Reshaping a nanobody against a bacterial GIY-YIG domain-containing protein

Our target was a bacterial protein containing a GIY-YIG domain, and the sequence used may represent just one domain of it.

Target sequence: MYFTYILYSLINNQYYIGCTNNLNDRIKRHNSGKVRSTKSYKPWKLVYKEAYNTLSEARKRESQIKSWHKRATIEKLINGLIV

Starting nanobody: QVQLVESGGGLVQPGGSLRLSCAASGSTFRPVASGWYRQAPGKQRELVAHILSFGLAFYADSVKGRFTISRDNAKNTVYLQMNSLKPEDTAVYYCNESREDSDDSDYRLGPYYDSWGQGTQVTVSS

Residues are numbered sequentially along each chain, without an antibody numbering scheme. All structures and outcomes here came from computer prediction, and none was measured.

The site combined strands bearing Tyr8, Asn13, Gln14, Tyr15 and Val47 with a loop and helices running from Lys66 to Asn79. The nanobody's CDR2 lay against Tyr8, Leu10, Val47 and the helix around Ile78, while CDR3 reached along residues 13 to 17 and 66 to 74. Each mutant was compared with the parent sequence, meaning the best design up to that point. Replacements always refer to the binder.

1. We begin with proline in place of Asp101, a CDR3 residue that had no steady contact with the target. This gave a predicted improvement in binding, and the mutant became the parent sequence. Proline made no lasting contact either, and the binder's Asp104 lost its salt bridge to target Lys70. The contacts did not explain the gain, though proline may have stiffened the loop in a useful shape.

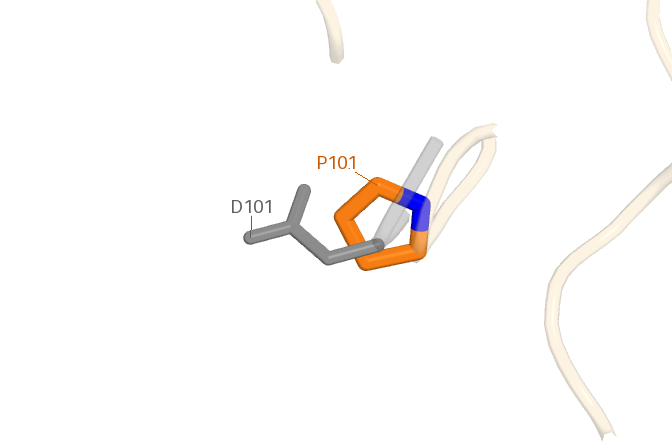
Proline in place of Asp101, with no target residue near enough to draw; close-ups show old side chains in gray, new ones in orange and target residues in blue. The close-ups each come from a single predicted structure, whose polar contacts are dashed; the text goes by what most predictions agree on, which may be fewer bonds.

2. Next came methionine in place of CDR3's Arg108, whose backbone hydrogen-bonded to target Gln14. The modelled interaction lost a great deal of strength against the parent sequence. The backbone bond survived, so the contacts offered no explanation. Perhaps this position was poorly suited to a nonpolar side chain.

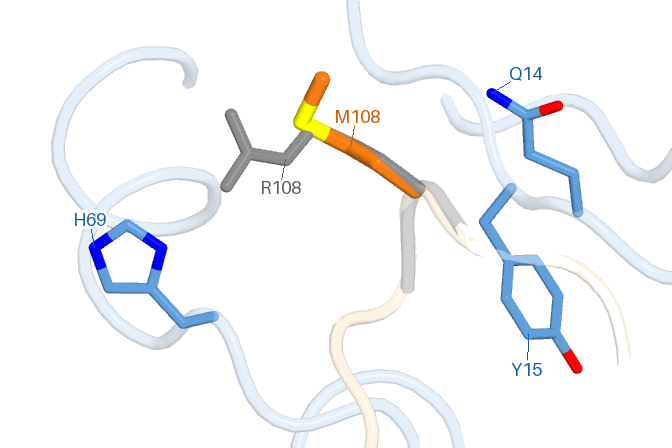
Methionine in place of Arg108, beside target Gln14, Tyr15 and His69.

3. This mutant had tryptophan in place of Asp103 and serine in place of Tyr112, both in CDR3. The aspartate had grazed target Lys70 and Ala72, while the tyrosine had no regular partner. By the model's account, the pair likely diminished binding severely. The nanobody could no longer be placed reliably. A bulky ring near that target loop may have been awkward, but either replacement could have been responsible.

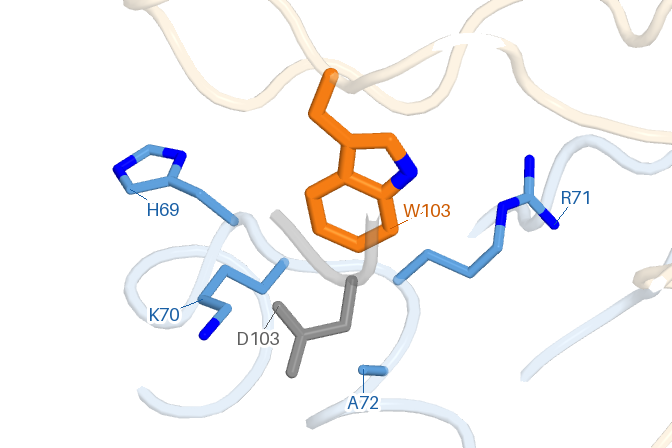
Tryptophan in place of Asp103, overlaid on the earlier pose near target His69, Lys70, Arg71 and Ala72.

4. Isoleucine then went in place of Tyr112, which had no steady hold on the target. Predicted binding was about the same as for the parent sequence, which was retained. The isoleucine rested against target Asn13, but this added contact brought no evident benefit.

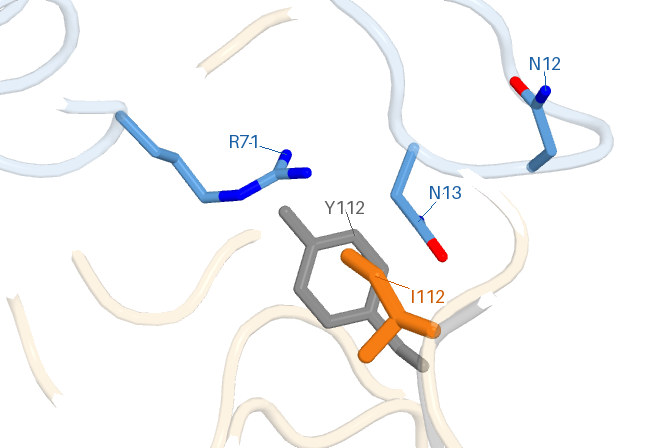
Isoleucine in place of Tyr112, with target Asn12, Asn13 and Arg71.

5. Here we had tyrosine in place of Arg30 in CDR1, with leucine in place of Ser98 and asparagine in place of Asp103 in CDR3. Arg30 had no lasting contact, Ser98 hydrogen-bonded to target Asn13, and Asp103 brushed Lys70 and Ala72. The nanobody became a weaker binder in the prediction. Tyr30 found no partner, Asn103 skimmed Arg71 and Ala72, and the binder's Val32 shifted from Asn13 to Arg71. Leu98 lay against Asn13 without a hydrogen bond, a plausible cost that could not be separated from the other changes.

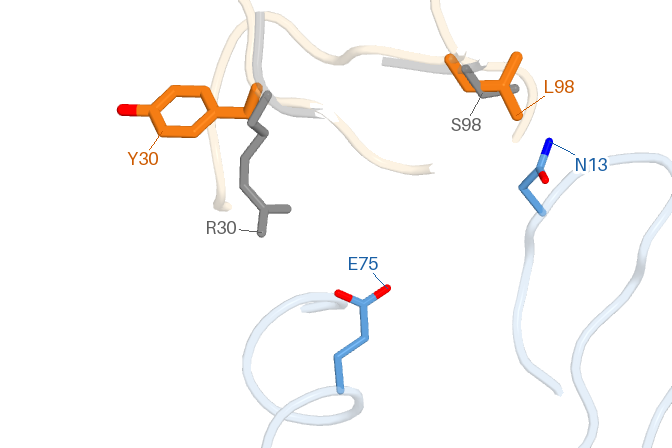
Leucine in place of Ser98 and tyrosine in place of Arg30, with target Asn13 and Glu75.

6. Now consider threonine in place of Asp106, a CDR3 residue in light contact with target His69 and Arg71. The result was a computed decline in binding. Yet threonine hydrogen-bonded to the His69 backbone, and salt bridges appeared from binder Arg30 to target Glu75 and from binder Asp104 to target Lys70. These gains left the decline unexplained, although a side chain branching so near the backbone might have strained the loop.

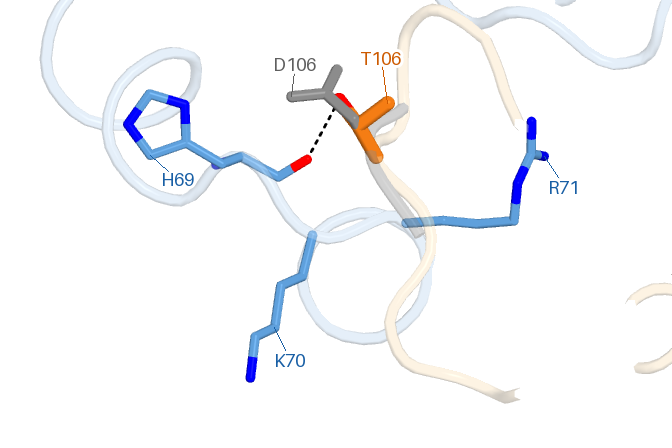
Threonine in place of Asp106, near target His69, Lys70 and Arg71.

7. Asparagine in place of Leu109 was paired with isoleucine in place of Tyr112, both in CDR3. The leucine's backbone had hydrogen-bonded to target Arg71, and the tyrosine had no steady contact. The predicted interaction gained strength, making this the parent sequence. Asn109 gave up that bond and only brushed Gln14, while Ile112 and the binder's Val32 settled against Arg71. Since isoleucine alone had been neutral, the gain presumably required Asn109, by itself or by letting these nonpolar groups reach the arginine's long side chain.

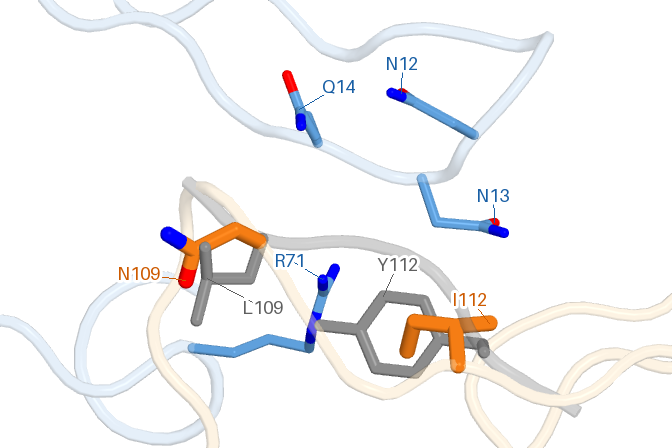
Isoleucine in place of Tyr112 and asparagine in place of Leu109, with target Asn12, Asn13, Gln14 and Arg71.

8. The next mutant carried tyrosine in place of Asp104 and glutamine in place of Asp106. These CDR3 aspartates had lightly touched the target, the first at Lys70 and the second at His69 and Arg71. The model suggested that binding was greatly diminished. Tyr104 had no steady partner, Gln106 merely grazed His69, and the pose shifted. Backbone bonds from binder Ser105 to Arg71 and binder Arg108 to Gln14 vanished, as did binder Phe58's contact with Tyr8. Removing both negative charges beside a basic target loop may have unseated CDR3.

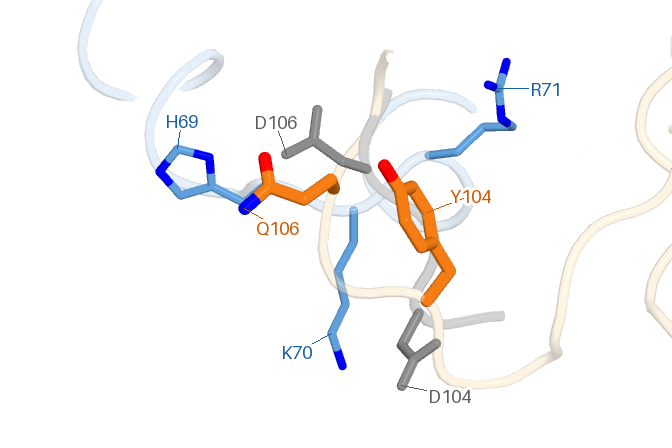
Tyrosine in place of Asp104 and glutamine in place of Asp106, near target His69, Lys70 and Arg71.

9. We turn to isoleucine in place of Asp114, late in CDR3 and without a regular target contact. Computed binding stayed roughly level with the parent sequence, which remained unchanged. Isoleucine made no steady contact either, which probably explained why so different a side chain mattered so little.

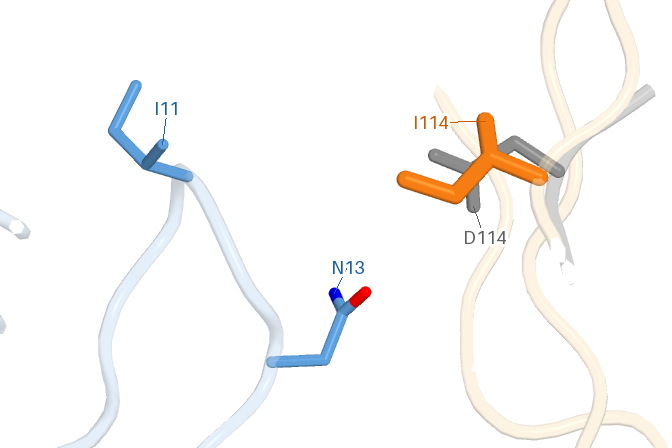
Isoleucine in place of Asp114, with target Ile11 and Asn13.

10. Glycine in place of Ser98 removed the side chain that hydrogen-bonded to target Asn13. The nanobody became a weaker binder, as modelled. Glycine had no lasting contact. Elsewhere in CDR3, Pro111 met Asn13 and the Asn109 backbone bonded to Arg71, while Tyr107 lost contact with Arg71. The missing bond may have contributed, as may glycine's flexibility at the base of the loop.

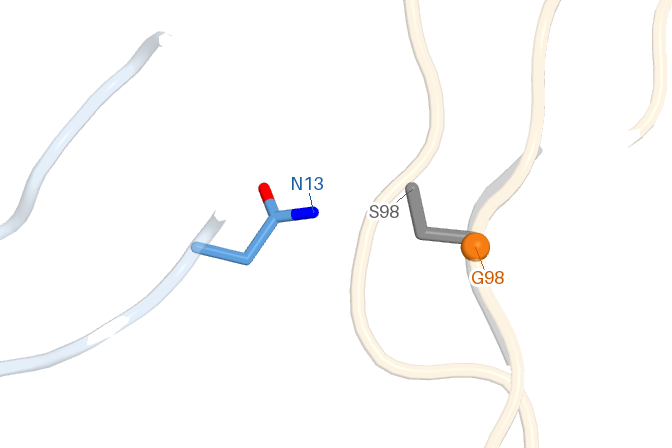
Glycine in place of Ser98, beside target Asn13.

11. Then came asparagine in place of Asp106, which skimmed target His69 and Arg71. There was no real shift in predicted binding, and the parent sequence stood. Like threonine, asparagine hydrogen-bonded to the His69 backbone. The binder's Arg30 also reached Ala72 and formed a salt bridge with Glu75, and its Asp104 leaned on Lys70. Asparagine closely resembles aspartate in shape, so geometry may have mattered more than charge here.

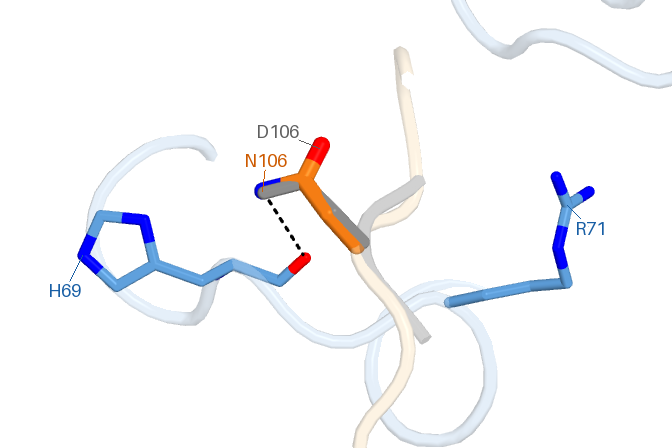
Asparagine in place of Asp106, with target His69 and Arg71.

12. This mutant had histidine in place of Arg108, whose backbone bonded to target Gln14. The modelled interaction kept about the strength of the parent sequence, which it did not displace. Histidine hydrogen-bonded to the Tyr15 backbone, and the binder's Gly110 took over the bond to Gln14. Binder Arg30 paired with Glu75, while Val32 left Asn13. Set beside the methionine result, this suggested that position 108 needed polarity more than arginine itself.

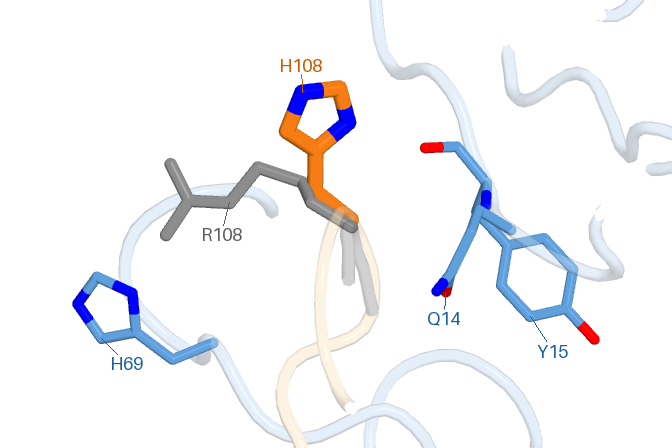
Histidine in place of Arg108, beside target Gln14, Tyr15 and His69.

13. Three CDR3 replacements came together: alanine in place of Ser98, glutamine in place of Ser105 and isoleucine in place of Asp114. Ser98 had hydrogen-bonded to target Asn13, Ser105 had bonded backbone to backbone with Arg71, and Asp114 had no steady partner. According to the model, the combination likely enhanced binding, and it became the parent sequence. Gln105 preserved the backbone bond, while Ala98 and Ile114 brushed Asn13. The binder's Ile112 replaced Val32 against Asn13, Gly110 replaced Arg108 in bonding to Gln14, and Arg30 formed a salt bridge with Glu75, though Phe58 left Tyr8. Ile114 alone had been neutral, and no single replacement could be credited. Evidently the serine's bond to Asn13 was dispensable in this setting.

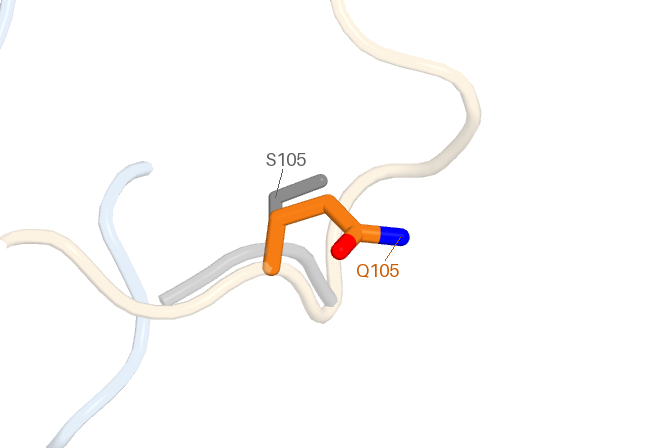
Glutamine in place of Ser105, with no target residue close enough to be drawn.

14. Also in CDR3, tyrosine in place of Glu100 accompanied leucine in place of Ile114. The glutamate had formed a salt bridge with target Arg71, and the isoleucine had grazed Asn13. Predicted binding was weaker than for the parent sequence. Tyr100 lay against Arg71 and hydrogen-bonded to it, while Leu114 had no regular contact. The binder gained the Asp104 salt bridge to Lys70 but lost its links from Arg30 to Glu75, Gly110 to Gln14 and Ile112 to Asn13. A neutral ring was possibly a poor substitute for the charge pair, though the leucine may have contributed.

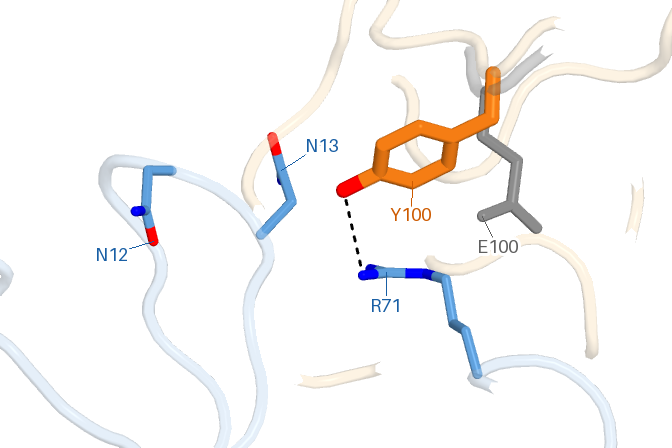
Tyrosine in place of Glu100, with target Asn12, Asn13 and Arg71.

15. In CDR2, glutamate went in place of Leu52, which rested against target Tyr8. The nanobody became a far weaker binder in the prediction, and no dependable binding position emerged. Burying a charge against an aromatic ring, where leucine had provided a nonpolar surface, was probably too costly.

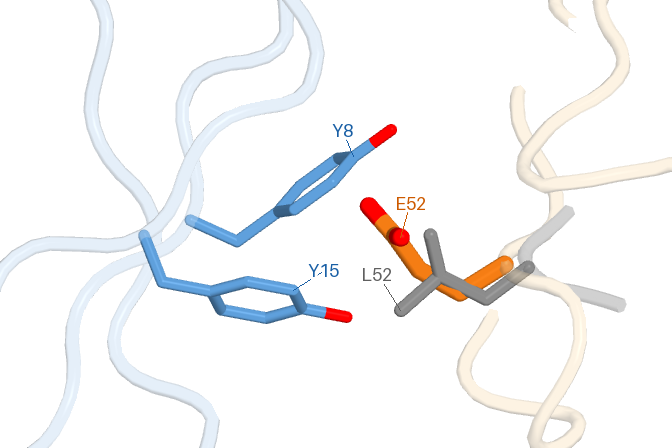
Glutamate in place of Leu52, overlaid on the earlier pose near target Tyr8 and Tyr15.

16. Back in CDR3, we had glutamate in place of Asp104 and tyrosine in place of Asp106. Asp104 had leaned on target Lys70, and Asp106 had brushed Gln14, His69 and Arg71. The pair brought a predicted decline in binding. Glu104 had no steady partner despite retaining the charge, and Tyr106 only skimmed His69, Lys70 and Arg71. The binder's Tyr107 lost Lys66, and Gly110 lost its bond to Gln14. This stretch seemed to prefer short side chains, although neither replacement was tested alone.

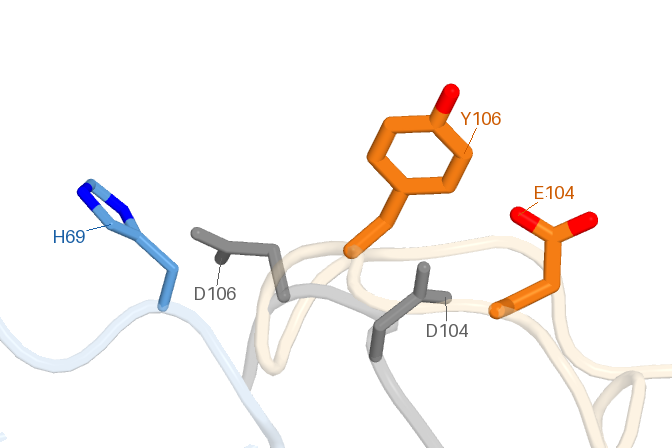
Tyrosine in place of Asp106 and glutamate in place of Asp104, near target His69, with the old binder overlaid on the new pose.

17. Leucine went in place of both Phe54 in CDR2 and Ile112 in CDR3. The phenylalanine had covered target Glu75, Ile78 and Asn79, while the isoleucine had contacted Asn13 and Arg71. The computed interaction lost much of its strength against the parent sequence. Leu54 kept Glu75 and Asn79 but missed Ile78, Leu112 had no lasting contact, and the bond to Gln14 passed from binder Gly110 back to Arg108. Both positions stayed hydrophobic, so shape was the likely problem at one or both.

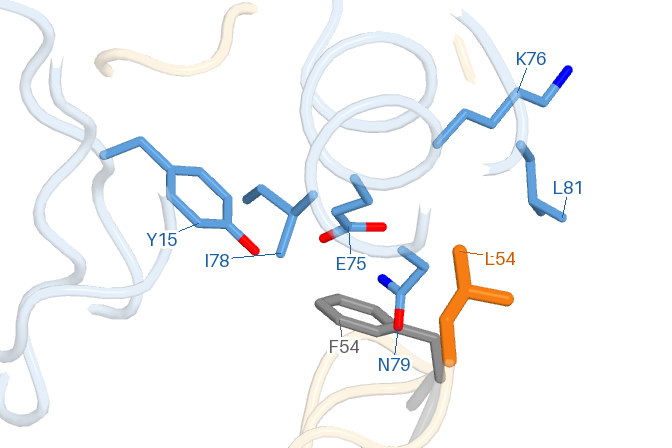
Leucine in place of Phe54, with target Tyr15, Glu75, Lys76, Ile78, Asn79 and Leu81.

18. This mutant combined serine in place of Arg30 in CDR1 with lysine in place of Ser53 and glycine in place of Phe58 in CDR2. Arg30 had met target Ala72 and paired with Glu75, Ser53 had grazed Glu75, and Phe58 had lain across Leu10, Lys45 and Val47. The model indicated that binding was likely much diminished, and it could not position the nanobody with confidence. Losing both a salt bridge and a broad aromatic contact was a plausible cause, but the individual effects were unresolved.

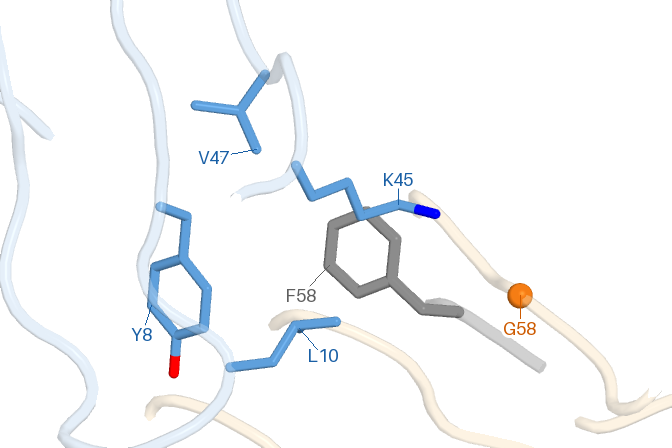
Glycine in place of Phe58, with target Tyr8, Leu10, Lys45 and Val47.

19. Threonine went in place of Ala98, which lightly touched target Asn13. Binding was predicted to be weaker than for the parent sequence. Threonine pressed against Asn13 and hydrogen-bonded to it. The binder also gained contacts from Phe58 to Tyr8, Asn109 to Arg71 and Pro111 to Asn13, but lost those from Gly110 to Gln14 and Ile112 to Asn13. The larger, branched side chain may have disturbed the loop by more than its hydrogen bond repaid.

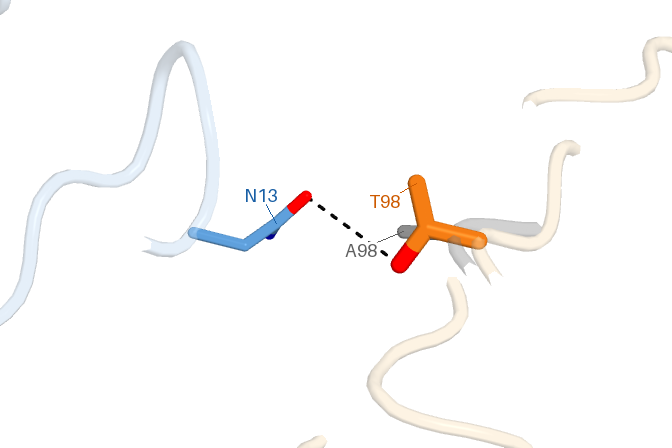
Threonine in place of Ala98, beside target Asn13.

The best design overall was mutant 13, predicted to bind far better than the starting nanobody, with a confidently modelled interface. It carried Ala98, Pro101, Gln105, Asn109, Ile112 and Ile114, all in CDR3.

Final sequence: QVQLVESGGGLVQPGGSLRLSCAASGSTFRPVASGWYRQAPGKQRELVAHILSFGLAFYADSVKGRFTISRDNAKNTVYLQMNSLKPEDTAVYYCNEAREPSDDQDYRNGPIYISWGQGTQVTVSS

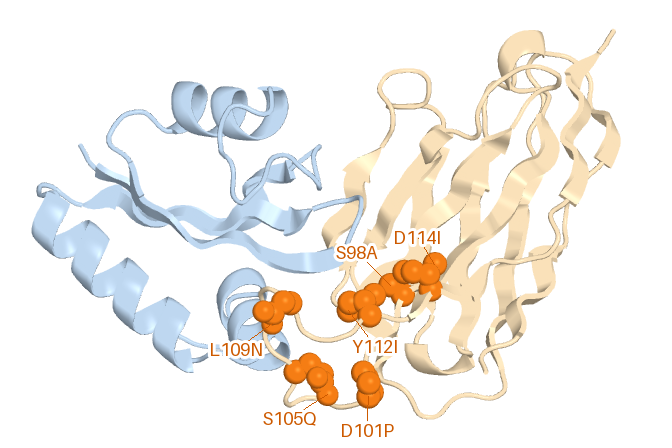
The whole final complex, with the target in pale blue, the binder in pale orange and side chains that differ from the start as orange spheres.

So what did this target want? The predictions favored a largely nonpolar CDR2, with Leu52 against target Tyr8, Leu56 and Phe58 around Val47, and Phe54 reaching Ile78. A charge at 52 fared very badly, as did mutants that removed either phenylalanine along with other changes. Binder His50, hydrogen-bonded to Tyr8, and Tyr107, anchored to the Tyr15 and His69 backbones, also carried the modelled interface, though neither was varied.

Around target Arg71, the predictions favored an acidic Glu100, nonpolar Val32 and Ile112, the latter together with Asn109, and a backbone bond from position 105. Binder Arg30 supplied a positive partner for target Glu75. The preferred side chains were small at 98, short at 104, aspartate or asparagine at 106, and polar at 108. The things to avoid were glycine or bulkier residues at 98, methionine at 108, and probably large rings at 103, 104 and 106. An extra hydrogen bond was no guarantee of better predicted binding, and the fit of the whole CDR3 loop appeared to matter more.